Antibody substitutions against an XRE-family transcriptional regulator

The target was a transcriptional regulator from Eubacteriales containing an XRE-family helix-turn-helix domain. Its binding site combined an N-terminal helix and the following loop with helices and a loop near the C-terminus. Every structure and binding effect described here was computed, not measured.

Target sequence: MTTGKKIKLIRTFRGLTQKELGDKSGIHEVAIRKYELGKNLPKPDQLRKIADALNVNVNALAEFDIQADGDVLPLLFAIDEVFSVELKDIDGEPGIFFKDKSLIQFLKDWQAMKELLAMGSQTMDNYNIWKTIRPSVTKVTHED

Starting antibody Fv: VH: QVQLLESGAVLARPGTSVKISCKASGFDFTEYDSHWVKQRPGQGLEWIGGNYFETGRTMYDPKFQGRVTITADTSTSTVFMELSSLRSEDTAVYYCARGFSARFKYWGQGTLVTVSS VL: DIQMTQSPSSLSASVGDRVTITCKASQDILGFLSWYQQKPEKAPKSLIYYASFLIDGVPSRFSGSGSGTDYTLTISSLQPEDFATYYCLQALNYLPTFGGGTKVEIK

Modelled complex:
């Protein structure tokens, strides 16, 4: 999903008009409309204001253009430095496993979500809403 | 101003049909899904069915499957519910609602349908 | 079909009381639950969506909590205008279902 589609999805979920989102974020309604249509991309500071107004993690609204392993592998290495990734081979299939309890619970929840979606037992809108609001909103940093 | 205006009360005979309208104003018509909710006198709320505009799906509670038809006309910003083969237990207030996900944000005033025996 | 069991079906309370209403789903609904207040001869009014998010303009004495199958609406200090019937609604899938309702009456 594009950033603009994510903004519209969560704005509609929160029951906000484009004007109300603009007022809450300090961004003009016309700019909000252009972001949702994909005509403009919000810069990092604008995206943060929108995320705060929608009460979601700013990274949940970001787009990731993934074309090759160079777009993915550095992120996996960075994740390993923080969450200690374990590599295991299950029936000849290598897998990535997490030991962090919150990430384990997330993976269980995500598996359930994907199964419900595949069976038609969950709406695509609900799946996309969940993916966008599930990440923690609170930033906990000791260095920033 | 968002408004959902339902059509007027109906007095109907058993075995006939009724068609209720709900005209929307004040929001992008397809931005919210449409839902119909039944409430018999002194009873709880019961979901009948709805239109999910993103997917184009119309869904019905199995209790109403085969007797209810829910349609929408985007050119007039109006949603409709038709209930056929009316019975005395169909005497109820019928609400239109507009919502997204589990959030039924806007509600009509309700349409009383009375099925006289 | 996801069934919603709401309890109690009715309760009597005094102004100032803490009121707790519960809904139990027949399966995990992943927080896709909302709460509504309805007064006689009026349409329902949205209070809470996604289990715990308070609708703008709803008094802060209302709160929602829960996850998985178990969800709770709490009124921390009941007011005269809160005597009404309350409903939960799940909409995880394309077949939303209401709880049976809880009538809150003056004692």
């Amino acid at each position: 999903m594009t950033t603009g589609k994510k903004i519209k999805l969560i704005r509609t979920f929160r029951g906000l008009t484009q004007k109300e989102l603009g007022d809450k974020s300090g961004i003009h309604e016309v700019a909000i409309r252009k972001y949702e249509l994909g005509k403009n991309l919000p810069k990092p500071d604008q995206l943060r204001k929108i995320a705060d107004a929608l009460n979601v993690n700013v990274n949940a609204l970001a787009e990731f253009d993934i074309q090759a392993d160079g777009d993915v592998l550095p992120l996996l290495f960075a994740i390993d430095e923080v969450f200690s990734v374990e590599l295991k081979d299950i029936d000849g299939e290598p897998g990535i496993f997490f030991k962090d309890k919150s990430l384990i619970q997330f993976l269980k929840d995500w598996q359930a979500m994907k199964e419900l979606l595949a069976m038609g037992s969950q709406t695509m809108d609900n799946y996309n809403i969940w993916k966008t609001i599930r990440p923690s909103v609170t930033k906990v940093t000791h260095e920033d | 101003q968002v408004q959902l205006l339902e059509s007027g009360a109906v007095l109907a005979r058993p075995g006939t049909s009724v068609k209720i309208s709900c005209k929307a104003s004040g929001f992008d018509f397809t931005e919210y899904d449409s839902h119909w909710v039944k409430q018999r006198p002194g009873q709880g709320l019961e979901w009948i069915g709805g239109n999910y505009f993103e997917t184009g799906r119309t869904m019905y509670d199995p209790k109403f499957q085969g007797r209810v038809t829910i349609t929408a006309d985007t050119s007039t910003s109006t949603v409709f519910m038709e209930l056929s083969s009316l019975r005395s237990e169909d005497t109820a207030v019928y609400y239109c609602a507009r919502g997204f996900s589990a959030r039924f944000k806007y509600w009509g005033q309700g349409t009383l349908v009375t099925v006289s025996s | 079909d996801i069934q919603m069991t709401q309890s109690p079906s009715s309760l009597s309370a005094s102004v100032g009381d803490r009121v707790t209403i519960t809904c139990k789903a027949s399966q995990d609904i992943l927080g896709f639950l909302s709460w509504y207040q309805q007064k006689p001869e009026k349409a329902p009014k949205s209070l809470i969506y996604y289990a715990s998010f308070l609708i703008d303009g709803v008094p802060s004495r209302f709160s929602g909590s829960g996850s998985g199958t178990d969800y709770t609406l709490t009124i921390s200090s009941l007011q005269p205008e809160d005597f009404a019937t309350y409903y939960c609604l799940q909409a995880l899938n394309y077949l939303p279902t209401f709880g049976g309702g809880t009538k809150v009456e003056i004692k």

Numbering is sequential along each chain. Antibody residues are marked VH or VL, and unmarked residues belong to the target. Each step was built on and compared with the parent, the best design up to that point.

Step 1. VL Phe32→Leu, VL Asp56→Ser and VL Tyr94→His: predicted binding deteriorated sharply. In the parent, VL Phe32 lay against Asn126 and Trp130, VL Tyr94 met Thr123, and VL Asp56 grazed Lys24. The variant could not be placed reliably on the target, and no single substitution could be blamed.

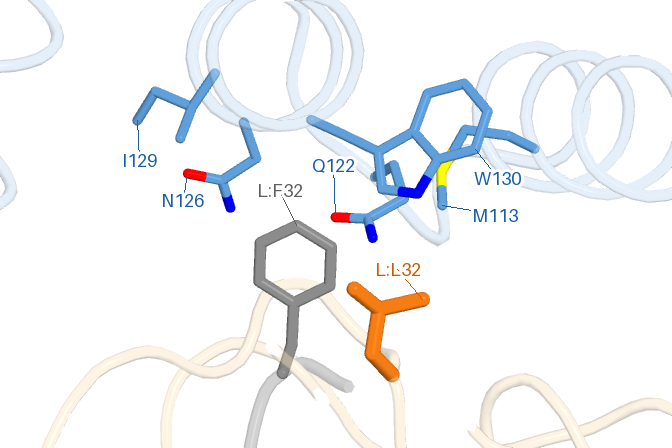
VL Phe32→Leu near Asn126 and Trp130, with the old side chain gray, the new one orange and target residues blue. In every panel, a dashed line is a polar contact in that particular model; some don't hold up in repeat predictions, and the text doesn't count them.

Step 2. VH Tyr52→Arg was predicted to reduce affinity. This CDR-H2 tyrosine had no lasting target contact, whereas arginine formed a salt bridge with Asp125. The contacts did not explain the decline, although desolvating a charge can cost more than pairing it returns.

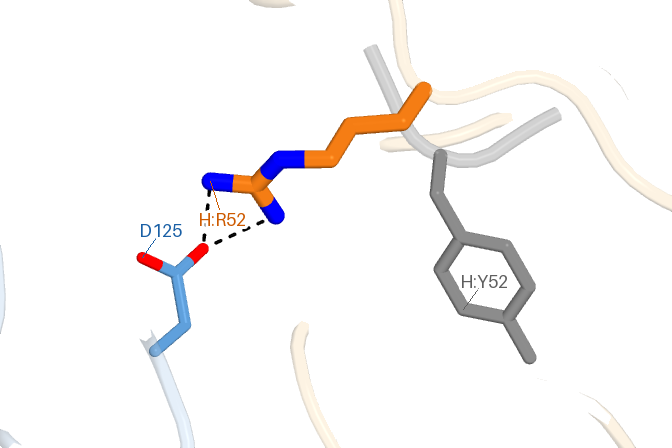
VH Tyr52→Arg beside Asp125.

Step 3. With VH Lys105→Arg, VL Phe32→Leu and VL Tyr94→Arg, the modelled grip was much looser. VH Lys105, in CDR-H3, had rested on Gly15 and hydrogen-bonded to its backbone. No dependable complex emerged. As in step 1, both VL aromatics had been replaced, which cast suspicion on their loss without isolating it.

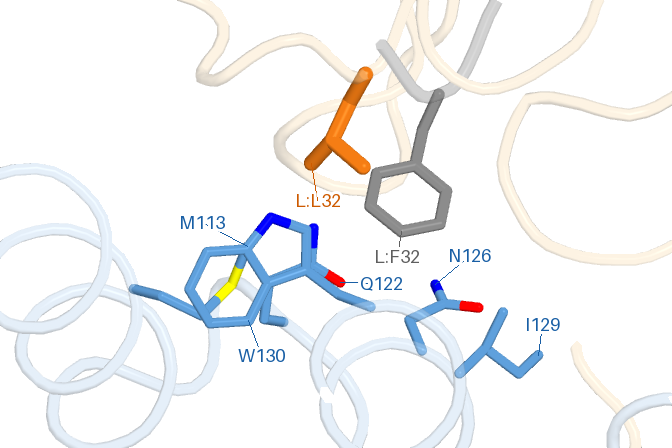
VL Phe32→Leu among Met113, Asn126, Ile129 and Trp130.

Step 4. VL Tyr49→Phe: computed binding fell below the parent's. This framework tyrosine had pressed against Phe13 and Arg14 and hydrogen-bonded to Arg14. Phenylalanine kept only Phe13, and VH Ser101 lost its contacts with Phe13 and Asn126. The hydroxyl probably helped secure Arg14.

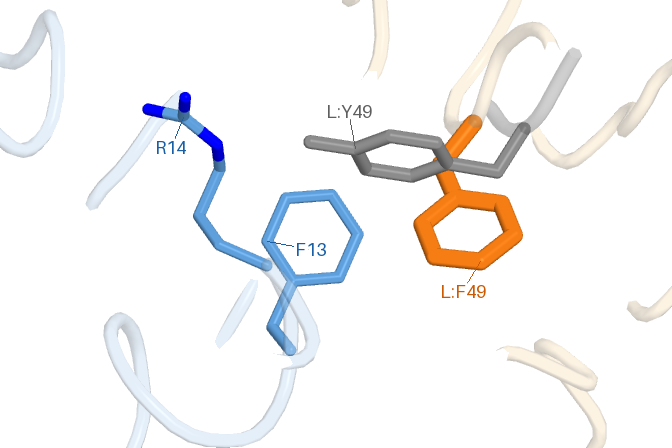
VL Tyr49→Phe beside Phe13 and Arg14.

Step 5. VL Tyr94→Gly came out as affinity-reducing in the prediction. Glycine left this CDR-L3 position only skimming Thr123, where tyrosine had packed. A new backbone hydrogen bond from VL Leu92 to Gln122 apparently did not compensate.

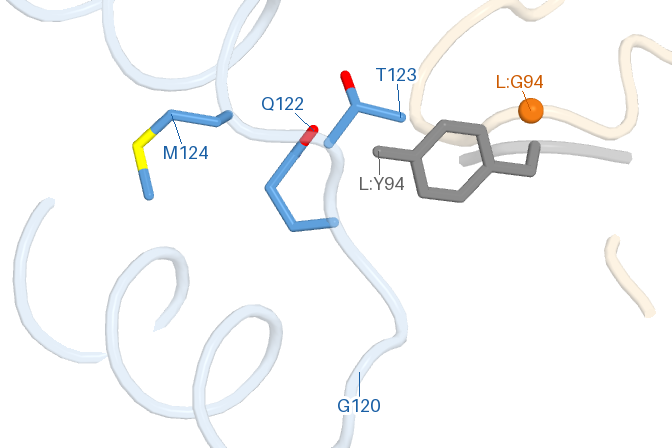
VL Tyr94→Gly near Gln122 and Thr123.

Step 6. The variant with VL Leu30→Val, VL Ala91→Glu and VL Tyr94→Ala had a looser predicted grip. Valine still met Met113, and glutamate kept the backbone hydrogen bond to Asn126, but alanine hardly reached Thr123. VH Ser101 again lost its contacts. The result echoed step 5, though any of the substitutions could have contributed.

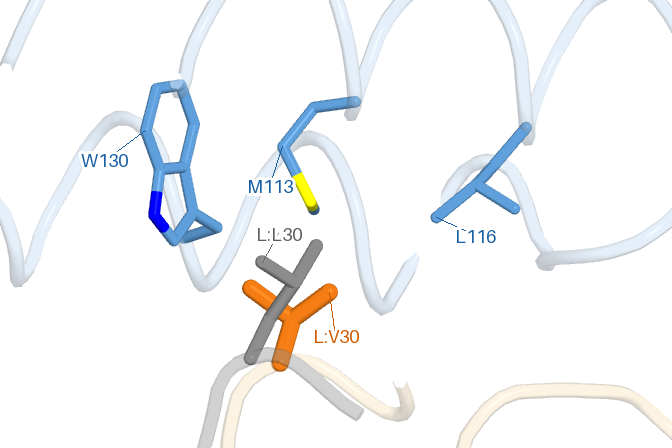
VL Leu30→Val near Met113, Leu116 and Trp130.

Step 7. VL Tyr94→Phe: modelled binding dropped steeply. Only a hydroxyl was removed from the residue against Thr123, yet no reliable binding arrangement was found. The parent showed no hydrogen bond from that hydroxyl to the target, so the size of the loss was unexplained. An aromatic ring alone seemed insufficient.

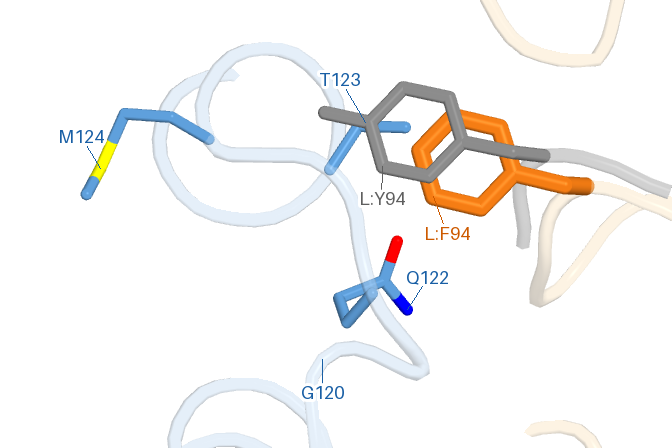
VL Tyr94→Phe near Gln122 and Thr123.

Step 8. VH Lys105→Ser was predicted to be roughly affinity-neutral. Serine gave up the packing and hydrogen bond at Gly15, while VH Glu31 switched its salt bridge from Arg11 to Lys8. With no clear gain, the parent kept its lysine.

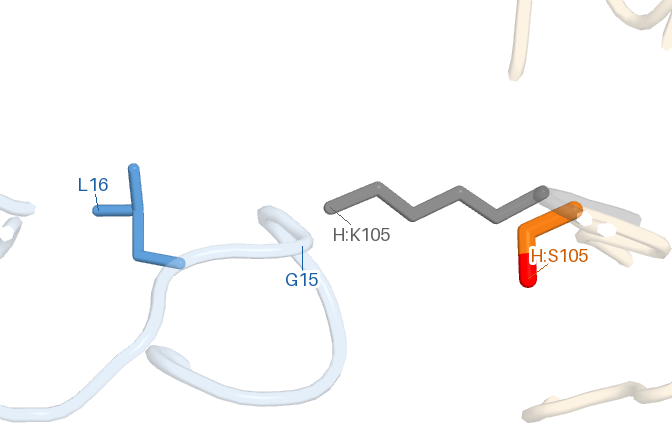
VH Lys105→Ser near Gly15 and Leu16.

Step 9. The VH Phe100→Pro variant's computed hold was far weaker. This CDR-H3 ring had nestled among Leu9, Thr12, Phe13, Asp125 and Ile129, bridging both parts of the site. With proline, the complex could not be modelled with confidence. Proline probably left that largely nonpolar patch unfilled and may also have distorted the loop.

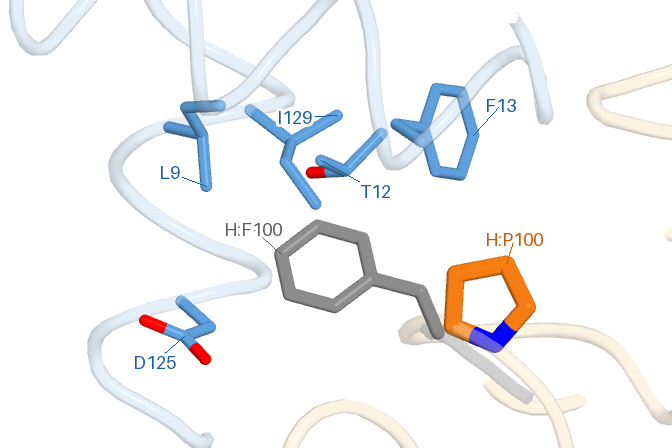
VH Phe100→Pro among Leu9, Thr12, Phe13, Asp125 and Ile129.

Step 10. VH Tyr32→Phe, VL Ala91→Gly and VL Leu92→Gly: predicted binding improved. In CDR-H1, phenylalanine kept Thr12 and added Gly15. VL Gly91 retained its backbone hydrogen bond to Asn126, while VL Gly92 gave up leucine's hydrogen bond to Asn126 and its packing on Gln122. Elsewhere, VH Arg103 settled against Phe13, VH Tyr106 bonded to the Gly15 backbone, and VL Asp28 reached Leu116. A slimmer CDR-L3 may have let the antibody seat better, but the credit could not be divided. All three substitutions entered the new parent.

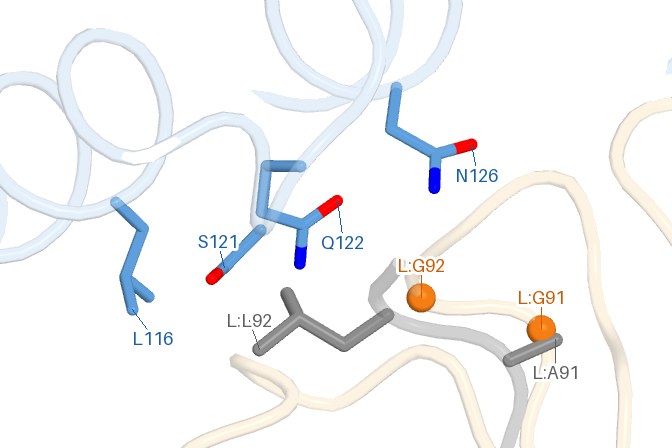
VL Leu92→Gly and VL Ala91→Gly near Ser121, Gln122 and Asn126.

Step 11. VH Phe100→His, VL Tyr50→Phe and VL Gly92→His together lowered predicted affinity. VH His100 hydrogen-bonded to Asp125 but lost Leu9 and Ile129. VL Phe50 preserved the packing on Phe13 and Ile133, and VL His92 bonded to Gln122 and Asn126. The new hydrogen bonds may not have repaid the lost nonpolar packing, although that cause was not isolated.

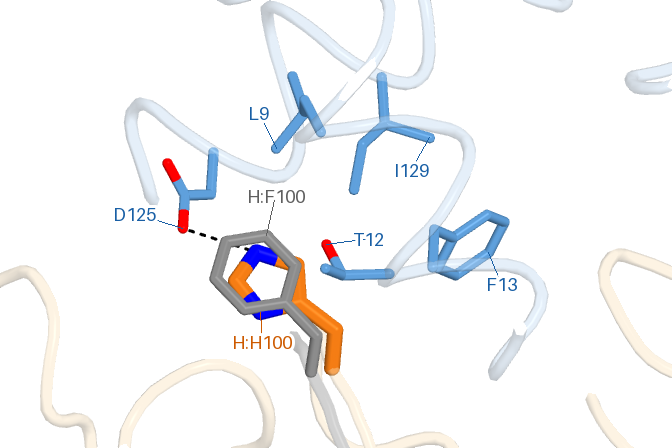
VH Phe100→His among Leu9, Phe13, Asp125 and Ile129.

Step 12. The VH Lys105→Gln variant gripped less tightly in the model. Glutamine only brushed Gly15, without lysine's hydrogen bond, and packing of VH Arg103 on Phe13 and VL Phe53 on Ile133 disappeared. Since serine had been tolerated in the earlier parent, losing Gly15 was an incomplete explanation, and the surrounding changes may have mattered.

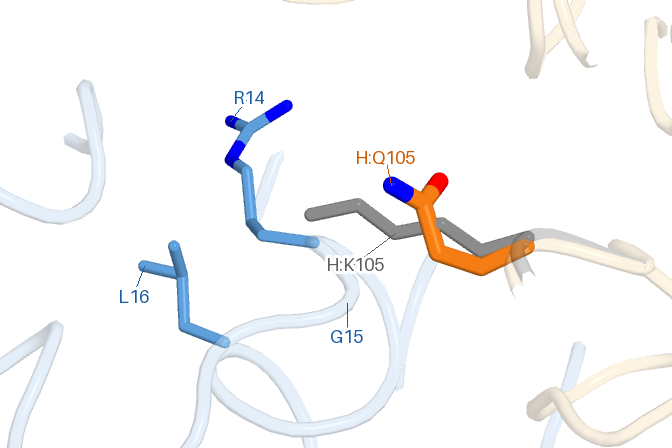
VH Lys105→Gln near Arg14, Gly15 and Leu16.

Step 13. VH Glu31→Asp: computed binding strengthened. In CDR-H1, glutamate had paired with Arg11 but also lay close to the like-charged Glu36. Aspartate formed salt bridges with both Lys8 and Arg11 and touched Thr12. The shorter side chain plausibly placed its charge better on this basic helix and away from Glu36. It was carried forward.

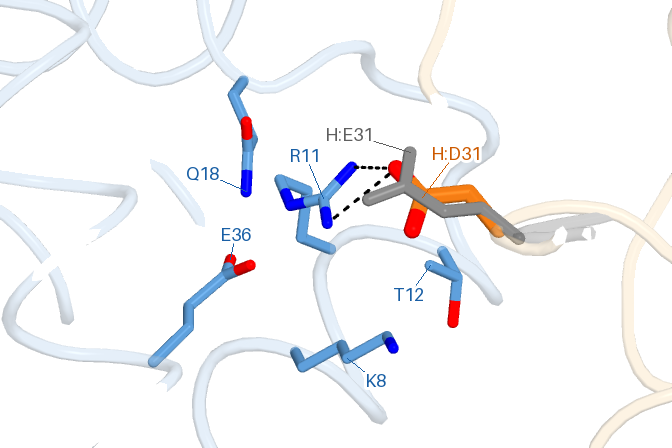
VH Glu31→Asp near Lys8, Arg11, Thr12 and Glu36.

Step 14. VH Phe32→Thr was strongly affinity-reducing in the prediction. Phenylalanine had covered Thr12 and Gly15, but threonine made no persistent contact, and neighboring VH Asp31 lost its bridge to Lys8. Tyrosine had also reached Thr12, suggesting that the position needed the reach of a ring.

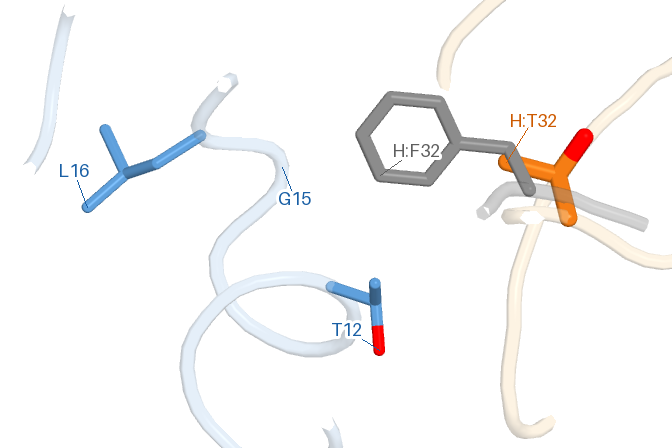
VH Phe32→Thr near Thr12, Gly15 and Leu16.

Step 15. With VL Tyr50→Glu, the expected grip loosened. In CDR-L2, glutamate kept tyrosine's contact with Phe13 and also touched Ile133, both poor partners for a carboxylate. VH Ser101 lost Phe13 and Asn126, and VH Asp33 approached the like-charged Asp125. A charge on this nonpolar surface may have unsettled the interface.

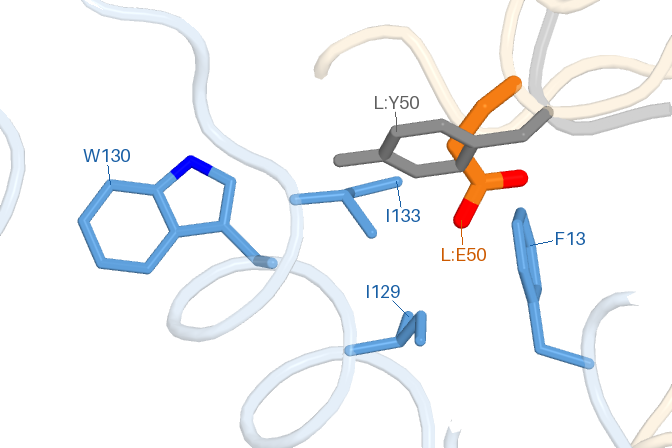
VL Tyr50→Glu near Phe13 and Ile133.

Step 16. VL Phe32→Tyr, VL Tyr49→Ile and VL Asp56→Asn: predicted binding worsened greatly. VL Phe32 had by now been lying against Phe13, Asn126 and Ile129. Tyrosine bonded to the Asn126 backbone and met Gln122, but left both nonpolar partners. Isoleucine lost Arg14, as phenylalanine had in step 4, and asparagine lost the faint touch on Lys24. Their separate costs remained unknown.

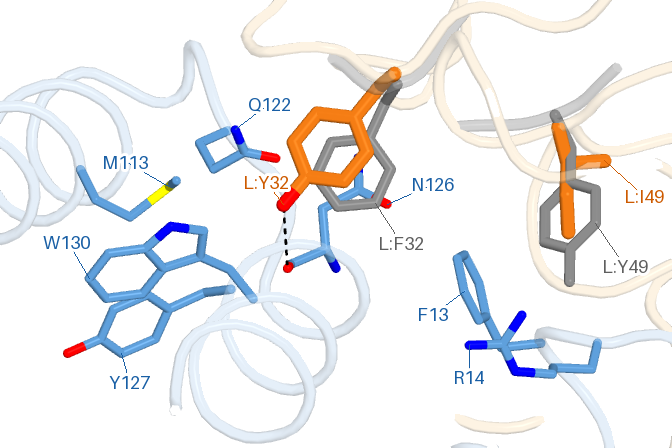
VL Phe32→Tyr and VL Tyr49→Ile near Phe13, Arg14, Gln122 and Asn126.

Step 17. VL Leu30→Ser was predicted to enhance affinity. This CDR-L1 leucine had touched Met113 and Leu116, whereas serine kept only Met113. The contacts did not account for the gain, though a small polar residue may have suited the edge of the site. The substitution was kept.

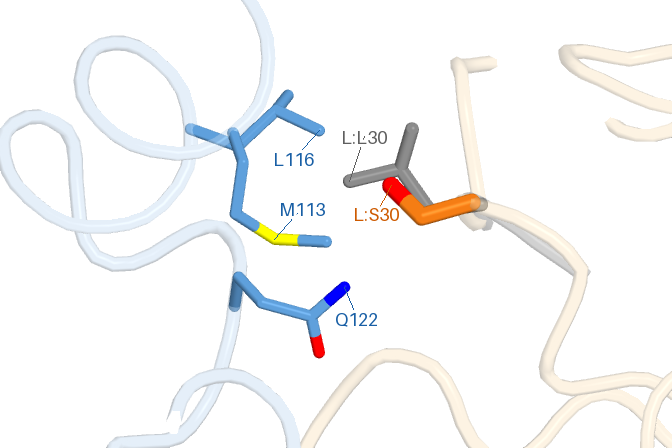
VL Leu30→Ser near Met113 and Leu116.

The step 17 variant was the best overall, with a confidently modelled interface and far better predicted binding than the start. It carried VH Glu31→Asp, VH Tyr32→Phe, VL Leu30→Ser, VL Ala91→Gly and VL Leu92→Gly.

Final antibody Fv: VH: QVQLLESGAVLARPGTSVKISCKASGFDFTDFDSHWVKQRPGQGLEWIGGNYFETGRTMYDPKFQGRVTITADTSTSTVFMELSSLRSEDTAVYYCARGFSARFKYWGQGTLVTVSS VL: DIQMTQSPSSLSASVGDRVTITCKASQDISGFLSWYQQKPEKAPKSLIYYASFLIDGVPSRFSGSGSGTDYTLTISSLQPEDFATYYCLQGGNYLPTFGGGTKVEIK

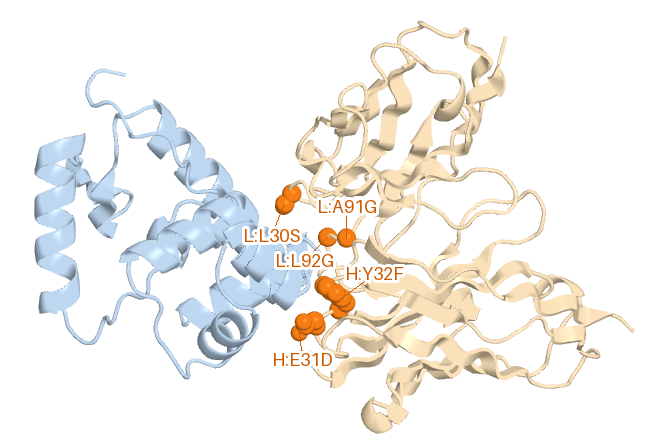
The final complex, with the target pale blue, the antibody pale orange and side chains differing from the start as orange spheres.

For this target, the predictions favored an aromatic core around Phe13, formed by VH Phe100, VL Phe32 and VL Tyr50. They favored a short acid at VH 31 facing Lys8 and Arg11, and a ring at VH 32 over Thr12 and Gly15. Tyrosine outperformed phenylalanine both at VL 49, beside Arg14, and at VL 94, beside Thr123. VH Ser101, VH Arg103 and the backbone of VL 91 supplied hydrogen bonds to Asn126 or the Phe13 backbone, while VH Lys105 held Gly15 but mattered less consistently. Small residues suited VL 30 and possibly VL 91 and 92, whose glycines were tested only within a group.

The predictions disfavored shrinking the key aromatics, removing the hydroxyl at VL 49 or 94, and putting charge against Phe13 and Ile133. Variants that gained a salt bridge or hydrogen bond to Asp125 also fared worse, so an extra polar contact was not enough to improve predicted binding.